Scientist: A phenylalanine on a β-strand, with acidic residues close by, marks our site on the spore protein YabP from Sporolactobacillus.

The target sequence is: MSQFYSSPIPNKDKPIQNQNIVVKDRKSIEITGVKHVESFDHEEFLLETVLGYLAVRGSGLKMQNLNVEQGQVLIEGHIIEISYLDDQGGEAHKGFFSKLFR

The starting design, a helical minibinder, is: SPPGGISEEDIDEFVDRYAEKFKDLLSEQELENFKNYLKMFFRRVLEEAHSDEPKEAKKRRFKKRLRKDVKYFGDEIADNADEAFEFIDKILDQ

Backbone model:
């Protein structure tokens, strides 16, 4: 979320705890609180976010916009699944990763 | 920033210059996305520069990741990634 009213600059040492996910018509998804885009192709995106790993699955997926300063990603395409991955050992997202490491 | 160290500003300057070389291969939006991806990527390398993992293992891991990721943006970009691999070394060798 961008600053609009010339408020003081937030302290950079504080973690970003807010996240919003907006899906429009199953054709676009905008995600905030993104720390890293860990892996991606046209069927799957794996994002490290302030609330954990987040997987977006679909077809024809494209990264339409990445805003590094605001931690925002806009993905467009046919959206099939949006899932948080609560596995700290990485086993759940290893299957997701397998397409990206071939 | 420390003298002789790589800063986030140095990352931004390198990425802007390096990625601009591919402006004829990418749409304007794709080029912006590539630049922003690279800034995120190199910021992660910088975050891990002083971790306990052995330096040569870090270099191999990040280079393997970058090699895969640049293919998303195009084969010709992937074939011309030497400067980006060298920048990983610069960050990790500081």
């Amino acid at each position: 979320m961008s600053q609009f009213y010339s408020s003081p600059i937030p302290n950079k040492d504080k973690p970003i705890q807010n996240q919003n996910i907006v899906v429009k018509d199953r054709k676009s998804i905008e995600i905030t609180g993104v720390k890293h885009v860990e892996s991606f192709d046209h069927e799957e995106f794996l994002l490290e976010t302030v609330l954990g790993y987040l997987a977006v699955r679909g077809s024809g997926l494209k990264m339409q916009n990445l805003n590094v300063e605001q931690g925002q990603v806009l993905i467009e395409g046919h959206i099939i699944e949006i899932s948080y991955l609560d596995d700290q050992g990485g086993e759940a997202h290893k299957g997701f990763f397998s397409k990206l490491f071939r | 920033s420390p003298p002789g160290g790589i800063s986030e500003e140095d990352i931004d300057e390198f990425v802007d210059r390096y990625a601009e070389k591919f402006k004829d291969l990418l749409s304007e939006q794709e080029l912006e996305n590539f630049k922003n991806y690279l800034k995120m990527f190199f910021r992660r390398v910088l975050e891990e520069a002083h971790s306990d993992e052995p330096k040569e293992a870090k270099k191999r891991r990040f280079k393997k990741r970058l090699r895969k990721d640049v293919k998303y943006f195009g084969d010709e970009i992937a074939d011309n990634a030497d400067e980006a691999f060298e920048f990983i070394d610069k960050i990790l060798d500081q």

Colleague: That phenylalanine is the target's F40, and the binder meets the site with helices 2 and 3. All structures and binding effects here are computed, not measured.

Scientist: The first candidate combines M40Q and Y72F. The binder's M40, in helix 2, rests on target L66 and V68. Its Y72, in helix 3, lies against target F40, D41 and H42 and hydrogen-bonds to the M63 backbone. Does the pair improve recognition?

Colleague: No, predicted recognition worsens, so we keep the starting design. The candidate cannot be placed reliably on the target. Losing methionine's hydrophobic contact or tyrosine's hydroxyl could be responsible.

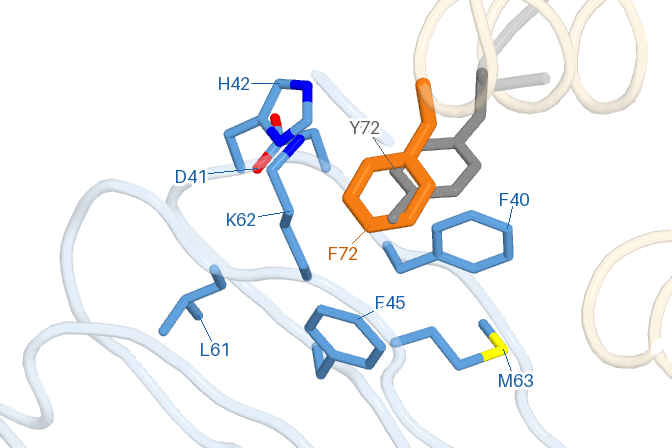
Y72F, with the old side chain in gray, the new one in orange, and target residues including F40, H42 and M63 in blue. Throughout, dashed lines are the polar contacts of just the one model drawn; the text goes by what most predictions agree on, which may be fewer bonds.

Scientist: In helix 2, the binder's R43 forms a salt bridge with target E69. Is R43W worth pursuing?

Colleague: Not for binding, which is predicted to be about the same, so R43 stays. Tryptophan gives up the salt bridge and leans on target V68. Either the exchange is even or neither contact matters much.

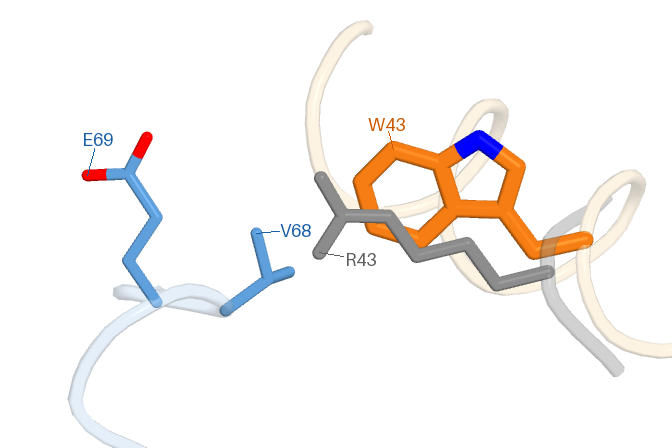
R43W beside target V68 and E69.

Scientist: M40Q now comes with R44N, also in helix 2. Binder M40 touches target L66 and V68, while R44 lies against target H36 and pairs with E38 and E48. What affinity change is expected?

Colleague: A large decrease, and both are dropped. No dependable pose emerges. Asparagine is presumably too short to replace arginine and lacks its charge, but the polar glutamine may share the blame.

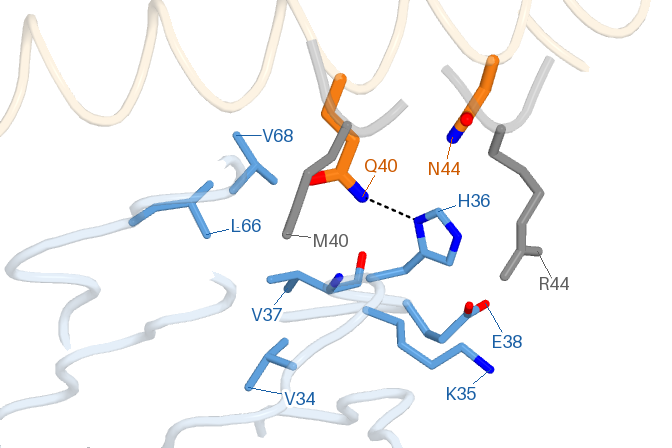
M40Q and R44N with target residues including H36, E38, L66 and V68.

Scientist: The binder's D69, in helix 3, sits against target F40. Should D69Q bind worse than the best design so far?

Colleague: No, it should bind far better, and it is carried forward. Glutamine touches target S39 and F40 and hydrogen-bonds to the F40 backbone. That bond may help, but so may simply removing a negative charge from beside an aromatic ring and the target's acidic E38 and D41.

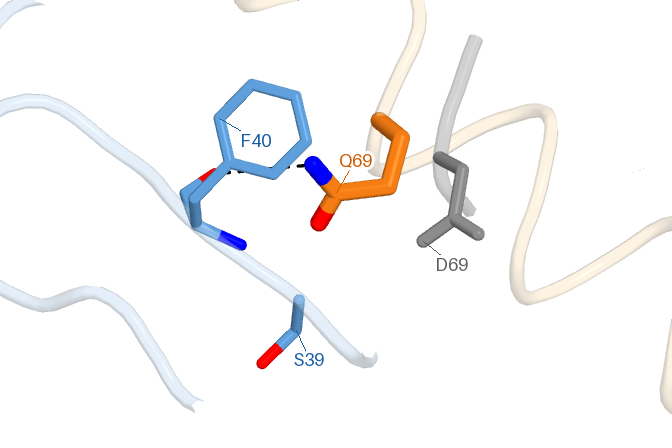
D69Q beside target S39 and F40.

Scientist: In that design, binder N33 in helix 2 hydrogen-bonds to the backbone of target M63 and Q64 and touches M63 and N65. Does N33Q bind more tightly?

Colleague: No, it is predicted to bind far less tightly, so N33 stays. Glutamine only grazes target M63, and the backbone bonds are gone. The amide group is the same, which suggests that the extra methylene puts it out of register with the strand.

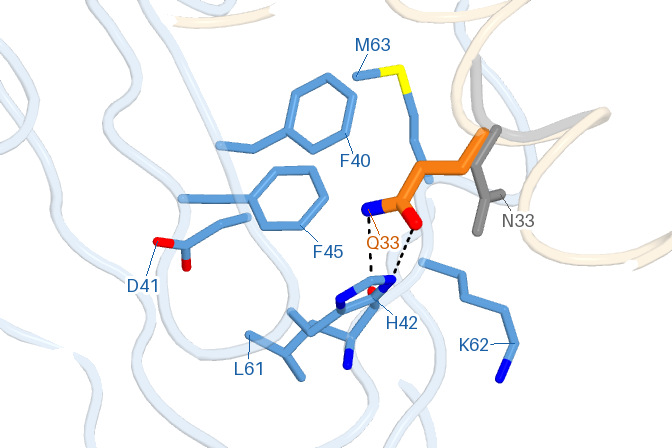
N33Q, with the old binder laid onto the new pose, near target residues including F40, K62 and M63.

Scientist: Binder M40 now nestles among target H36, V37, L66 and V68, and R65 in helix 3 pairs with target E38. Rate M40W with R65I as positive, negative or null for affinity.

Colleague: Negative, by the prediction, so neither is kept. Tryptophan touches target H36 and V37 and hydrogen-bonds to H36, but leaves L66 and V68. Isoleucine just brushes target F101. The cost could come from poorer hydrophobic fit, the missing salt bridge or both.

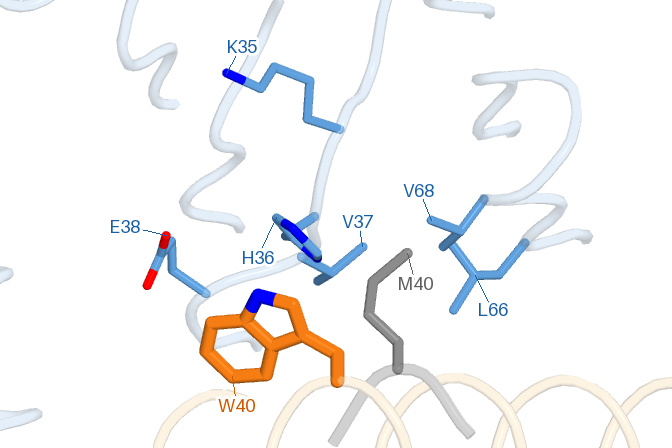
M40W among target residues including H36, V37, L66 and V68.

Scientist: Next are E47K and Y72T. Binder E47, in helix 2, hardly reaches target H36, while Y72 spans target F40, D41 and H42 and bonds to the M63 backbone. Is recognition improved?

Colleague: No, modelled recognition is far worse, and the pair is set aside. Lysine finds no lasting contact. Threonine keeps target F40 and D41 but misses H42 and M63. I suspect the loss of tyrosine's reach, though the charge reversal is not tested separately.

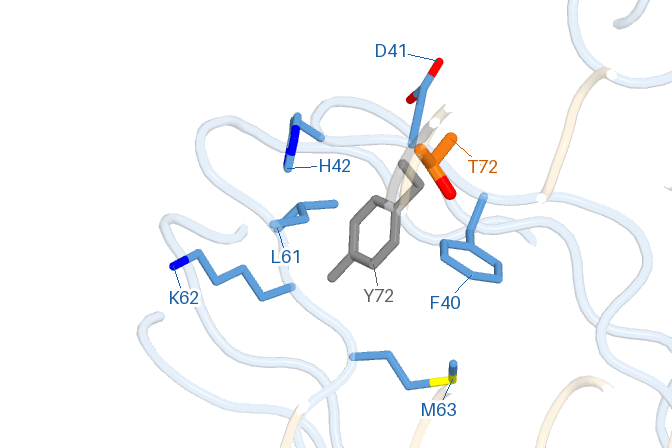
Y72T with target residues including F40, D41, H42 and M63.

Scientist: The binder's D75, in helix 4, has no consistent contact with the target. Is D75E worth taking further?

Colleague: Not for binding. Computed affinity is essentially unchanged, and D75 stays. Glutamate does not engage the target either, and a little extra length with the same charge probably matters little there.

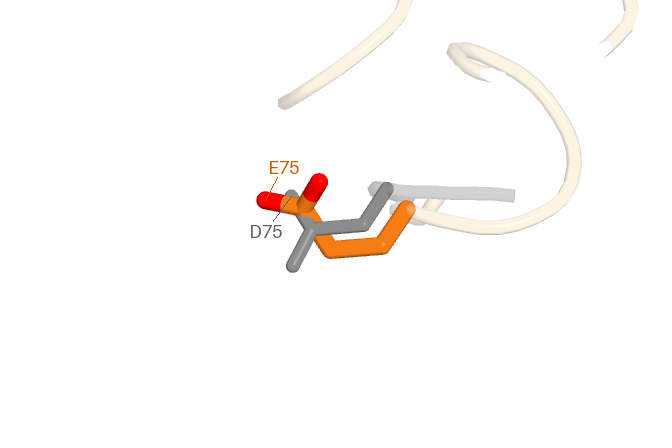
D75E, with no target residue close enough to be drawn.

Scientist: Binder N36, in helix 2, hydrogen-bonds to the backbone of target L66 and touches L66 and V68. What change in affinity should we expect from N36K?

Colleague: A large predicted decrease, so it is not adopted. Lysine keeps the bond and contact with target L66 but loses V68, and binder N33 no longer rests against target M63. A long, charged side chain may sit poorly here and disturb its neighbor a turn away.

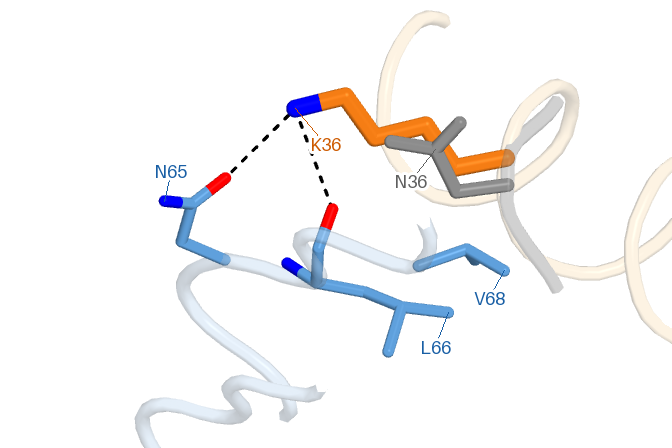
N36K beside target N65, L66 and V68.

Scientist: Consider R44K with E53I. Binder R44 touches target H36 and bridges to E38 and E48, while E53 is in a binder loop with no stable target contact. Should this bind worse than the best design so far?

Colleague: Yes, it is expected to bind worse, so we keep neither. Lysine retains target H36 and E48 but loses E38, and isoleucine stays disengaged. Arginine's broad guanidinium probably spans the acids better, although an effect of the loop replacement cannot be excluded.

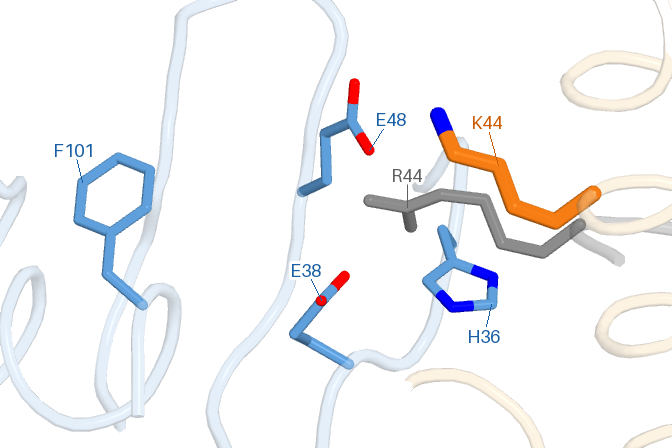
R44K with target H36, E38, E48 and F101.

Scientist: Back to binder N33, with its bonds to the backbone of target M63 and Q64. Does N33H hold the target more tightly?

Colleague: No, much less tightly in the prediction, and asparagine stays. The pose is too uncertain to read contacts from. Histidine can form hydrogen bonds, but its ring may be unable to place them where the small amide does.

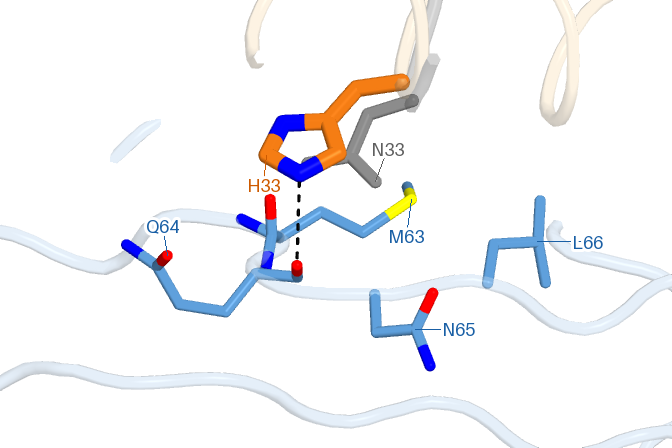
N33H beside target M63, Q64, N65 and L66.

Scientist: Binder N36 contacts target L66 and V68, and binder R65 makes its salt bridge to target E38. How would you rate N36W with R65F for affinity?

Colleague: Strongly negative, as modelled, so both are discarded. Tryptophan touches target V37, L66 and V68 without the backbone bond, and phenylalanine trades the salt bridge for contact with target S39. Binder N33 and Y72 gain target L66 and K62 respectively, while binder M40 loses L66. Added aromatic surface apparently fails to repay the lost polar bonds, though neither replacement is isolated.

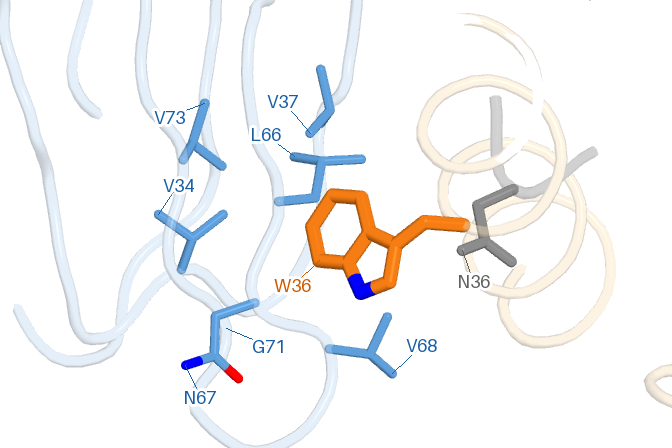
N36W among target residues including V37, L66 and V68.

Scientist: The binder's F73, in helix 3, lies against target F40. Does F73M confer better recognition?

Colleague: No, predicted recognition falls sharply, so F73 remains. Methionine scarcely meets target F40, and its neighbors shift. Binder Y72 bonds to target H42 instead of M63, binder Q69 loses target S39, and binder Y37 picks up target V37. Contact between the phenylalanine rings may be what seats this helix.

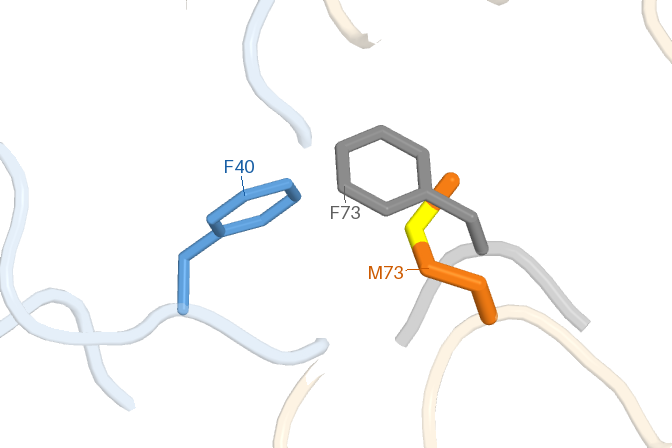
F73M beside target F40, with the old binder laid onto the new pose.

Scientist: Now take N33M with R61M. Binder N33 bonds to the target backbone at M63 and Q64, whereas R61, in helix 3, only skims target R102. Is this candidate worth pursuing?

Colleague: No, it is predicted to bind worse and is left behind. Binder M33 touches target M63 without hydrogen bonds, M61 has no steady partner, and binder N36 loses target V68. The missing amide is the likeliest cause, given the other replacements of N33, though R61M may contribute.

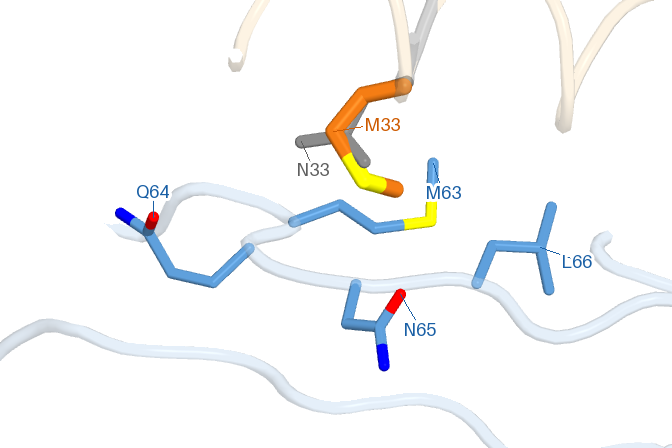
N33M beside target M63, Q64, N65 and L66.

Scientist: Binder Q69 touches target S39 and F40 and bonds to the F40 backbone. What is the expected affinity change for Q69T?

Colleague: None to speak of, so the best design so far keeps glutamine. Threonine touches target F40 without the backbone bond, and binder Y37 gains target V37. This suggests that glutamine's advantage over aspartate owes more to removing the charge than to that bond.

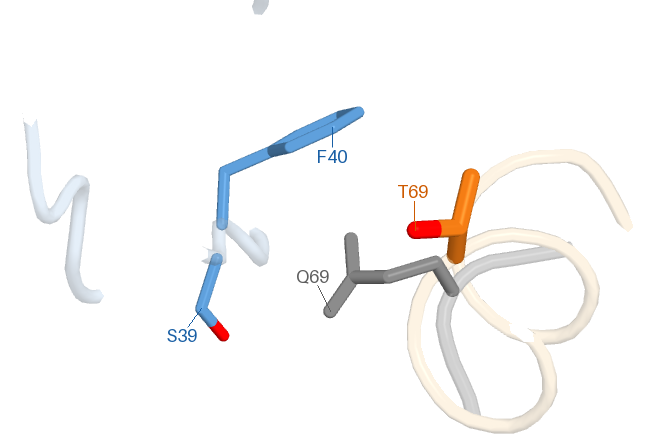
Q69T beside target S39 and F40.

Scientist: Another candidate pairs N36S with Q69N. Binder N36 touches target L66 and V68, binder Q69 touches target S39 and F40, and they bond to the backbone of L66 and F40 respectively. Should it bind worse than the best design so far?

Colleague: No, it is expected to bind far better, and both replacements are carried forward. Serine keeps the bond and contact with target L66, though not V68. Asparagine stays against target F40 and bonds to the backbone of E38 as well as F40. Binder K68 gains a hydrogen bond to target S39, and binder Y72 settles against target K62 and M63. Shorter side chains may let the helices sit closer, but the credit belongs to the pair.

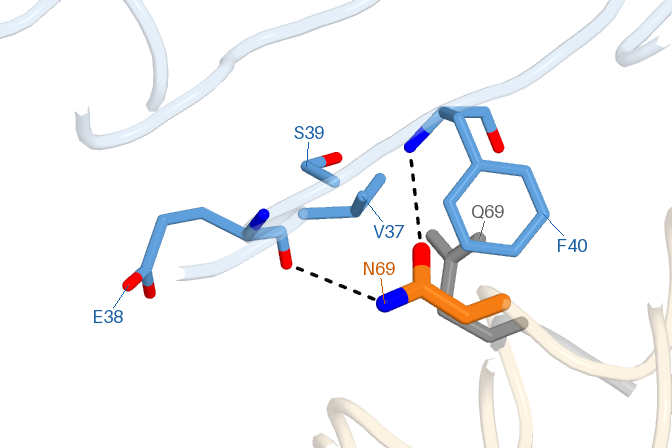
Q69N beside target V37, E38, S39 and F40.

Scientist: From there, take N69M with Y72R. Binder N69 holds the backbone of target E38 and F40, and Y72 covers target F40, D41, H42, K62 and M63. Does this bind more tightly?

Colleague: No, predicted binding is far weaker, so neither is kept. Methionine touches target S39 and F40 but makes no backbone bonds. Arginine contacts target F40 and D41 and bonds to the F40 backbone, yet gives up H42, K62 and M63. Binder K68 also loses its bond to target S39. Losing either the amide or the ring could explain it.

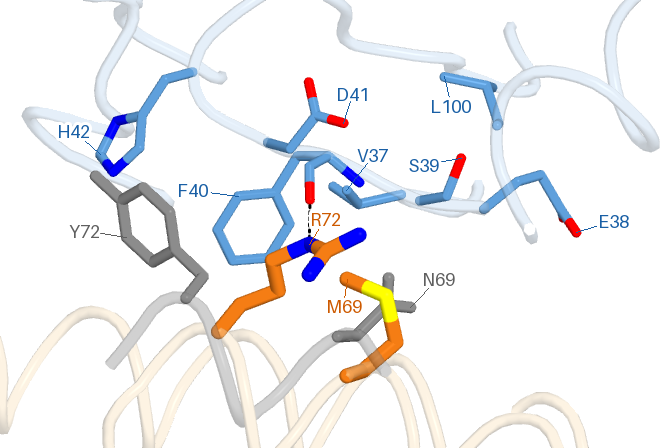
Y72R and N69M with target residues including E38, S39, F40, D41 and H42.

Scientist: Which design is best overall?

Colleague: The one carrying N36S and D69N relative to the start. It is predicted to bind far better than the starting design, with a confidently modelled interface.

Its sequence is: SPPGGISEEDIDEFVDRYAEKFKDLLSEQELENFKSYLKMFFRRVLEEAHSDEPKEAKKRRFKKRLRKNVKYFGDEIADNADEAFEFIDKILDQ

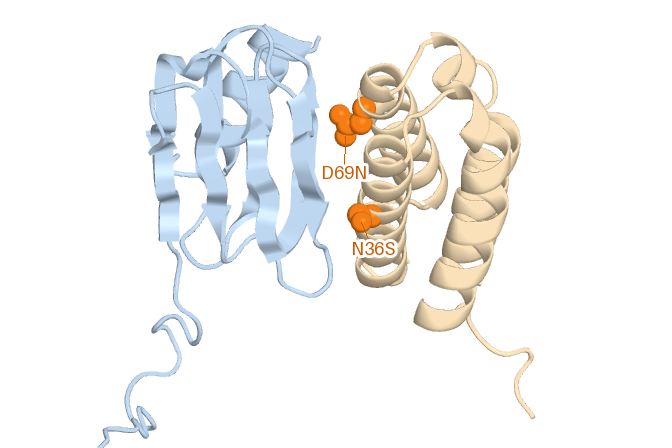
The whole final complex, with the target in pale blue, the binder in pale orange, and the side chains changed by N36S and D69N as orange spheres.

Scientist: So what does this target want from a binder?

Colleague: The predictions favor short, neutral, polar side chains that hydrogen-bond to the backbone of its strands. Binder N33 serves target M63, Q64 and L66, binder S36 serves L66, and binder N69 serves E38 and F40, although the evidence for S36 and N69 is joint.

They also favor aromatic rings around target F40, supplied by binder Y37, Y72 and F73, with Y72 reaching across to the target's M63 backbone. The binder's flexible, hydrophobic M40 fits among target H36, V37, L66 and V68. Positive charges meet the target's acids, with binder R44 at E38 and E48, R65 at E38 and K68 at D41. Support for binder M40, R44, R65 and Y72 comes from paired replacements, and for Y37 and K68 from contacts alone.

The replacements tried at binder positions 43 and 75 make little predicted difference. The predictions argue against a negative charge at 69, longer or bulkier side chains at 33 and 36, giving up the rings at 72 and 73, and trading away the salt bridges to target E38.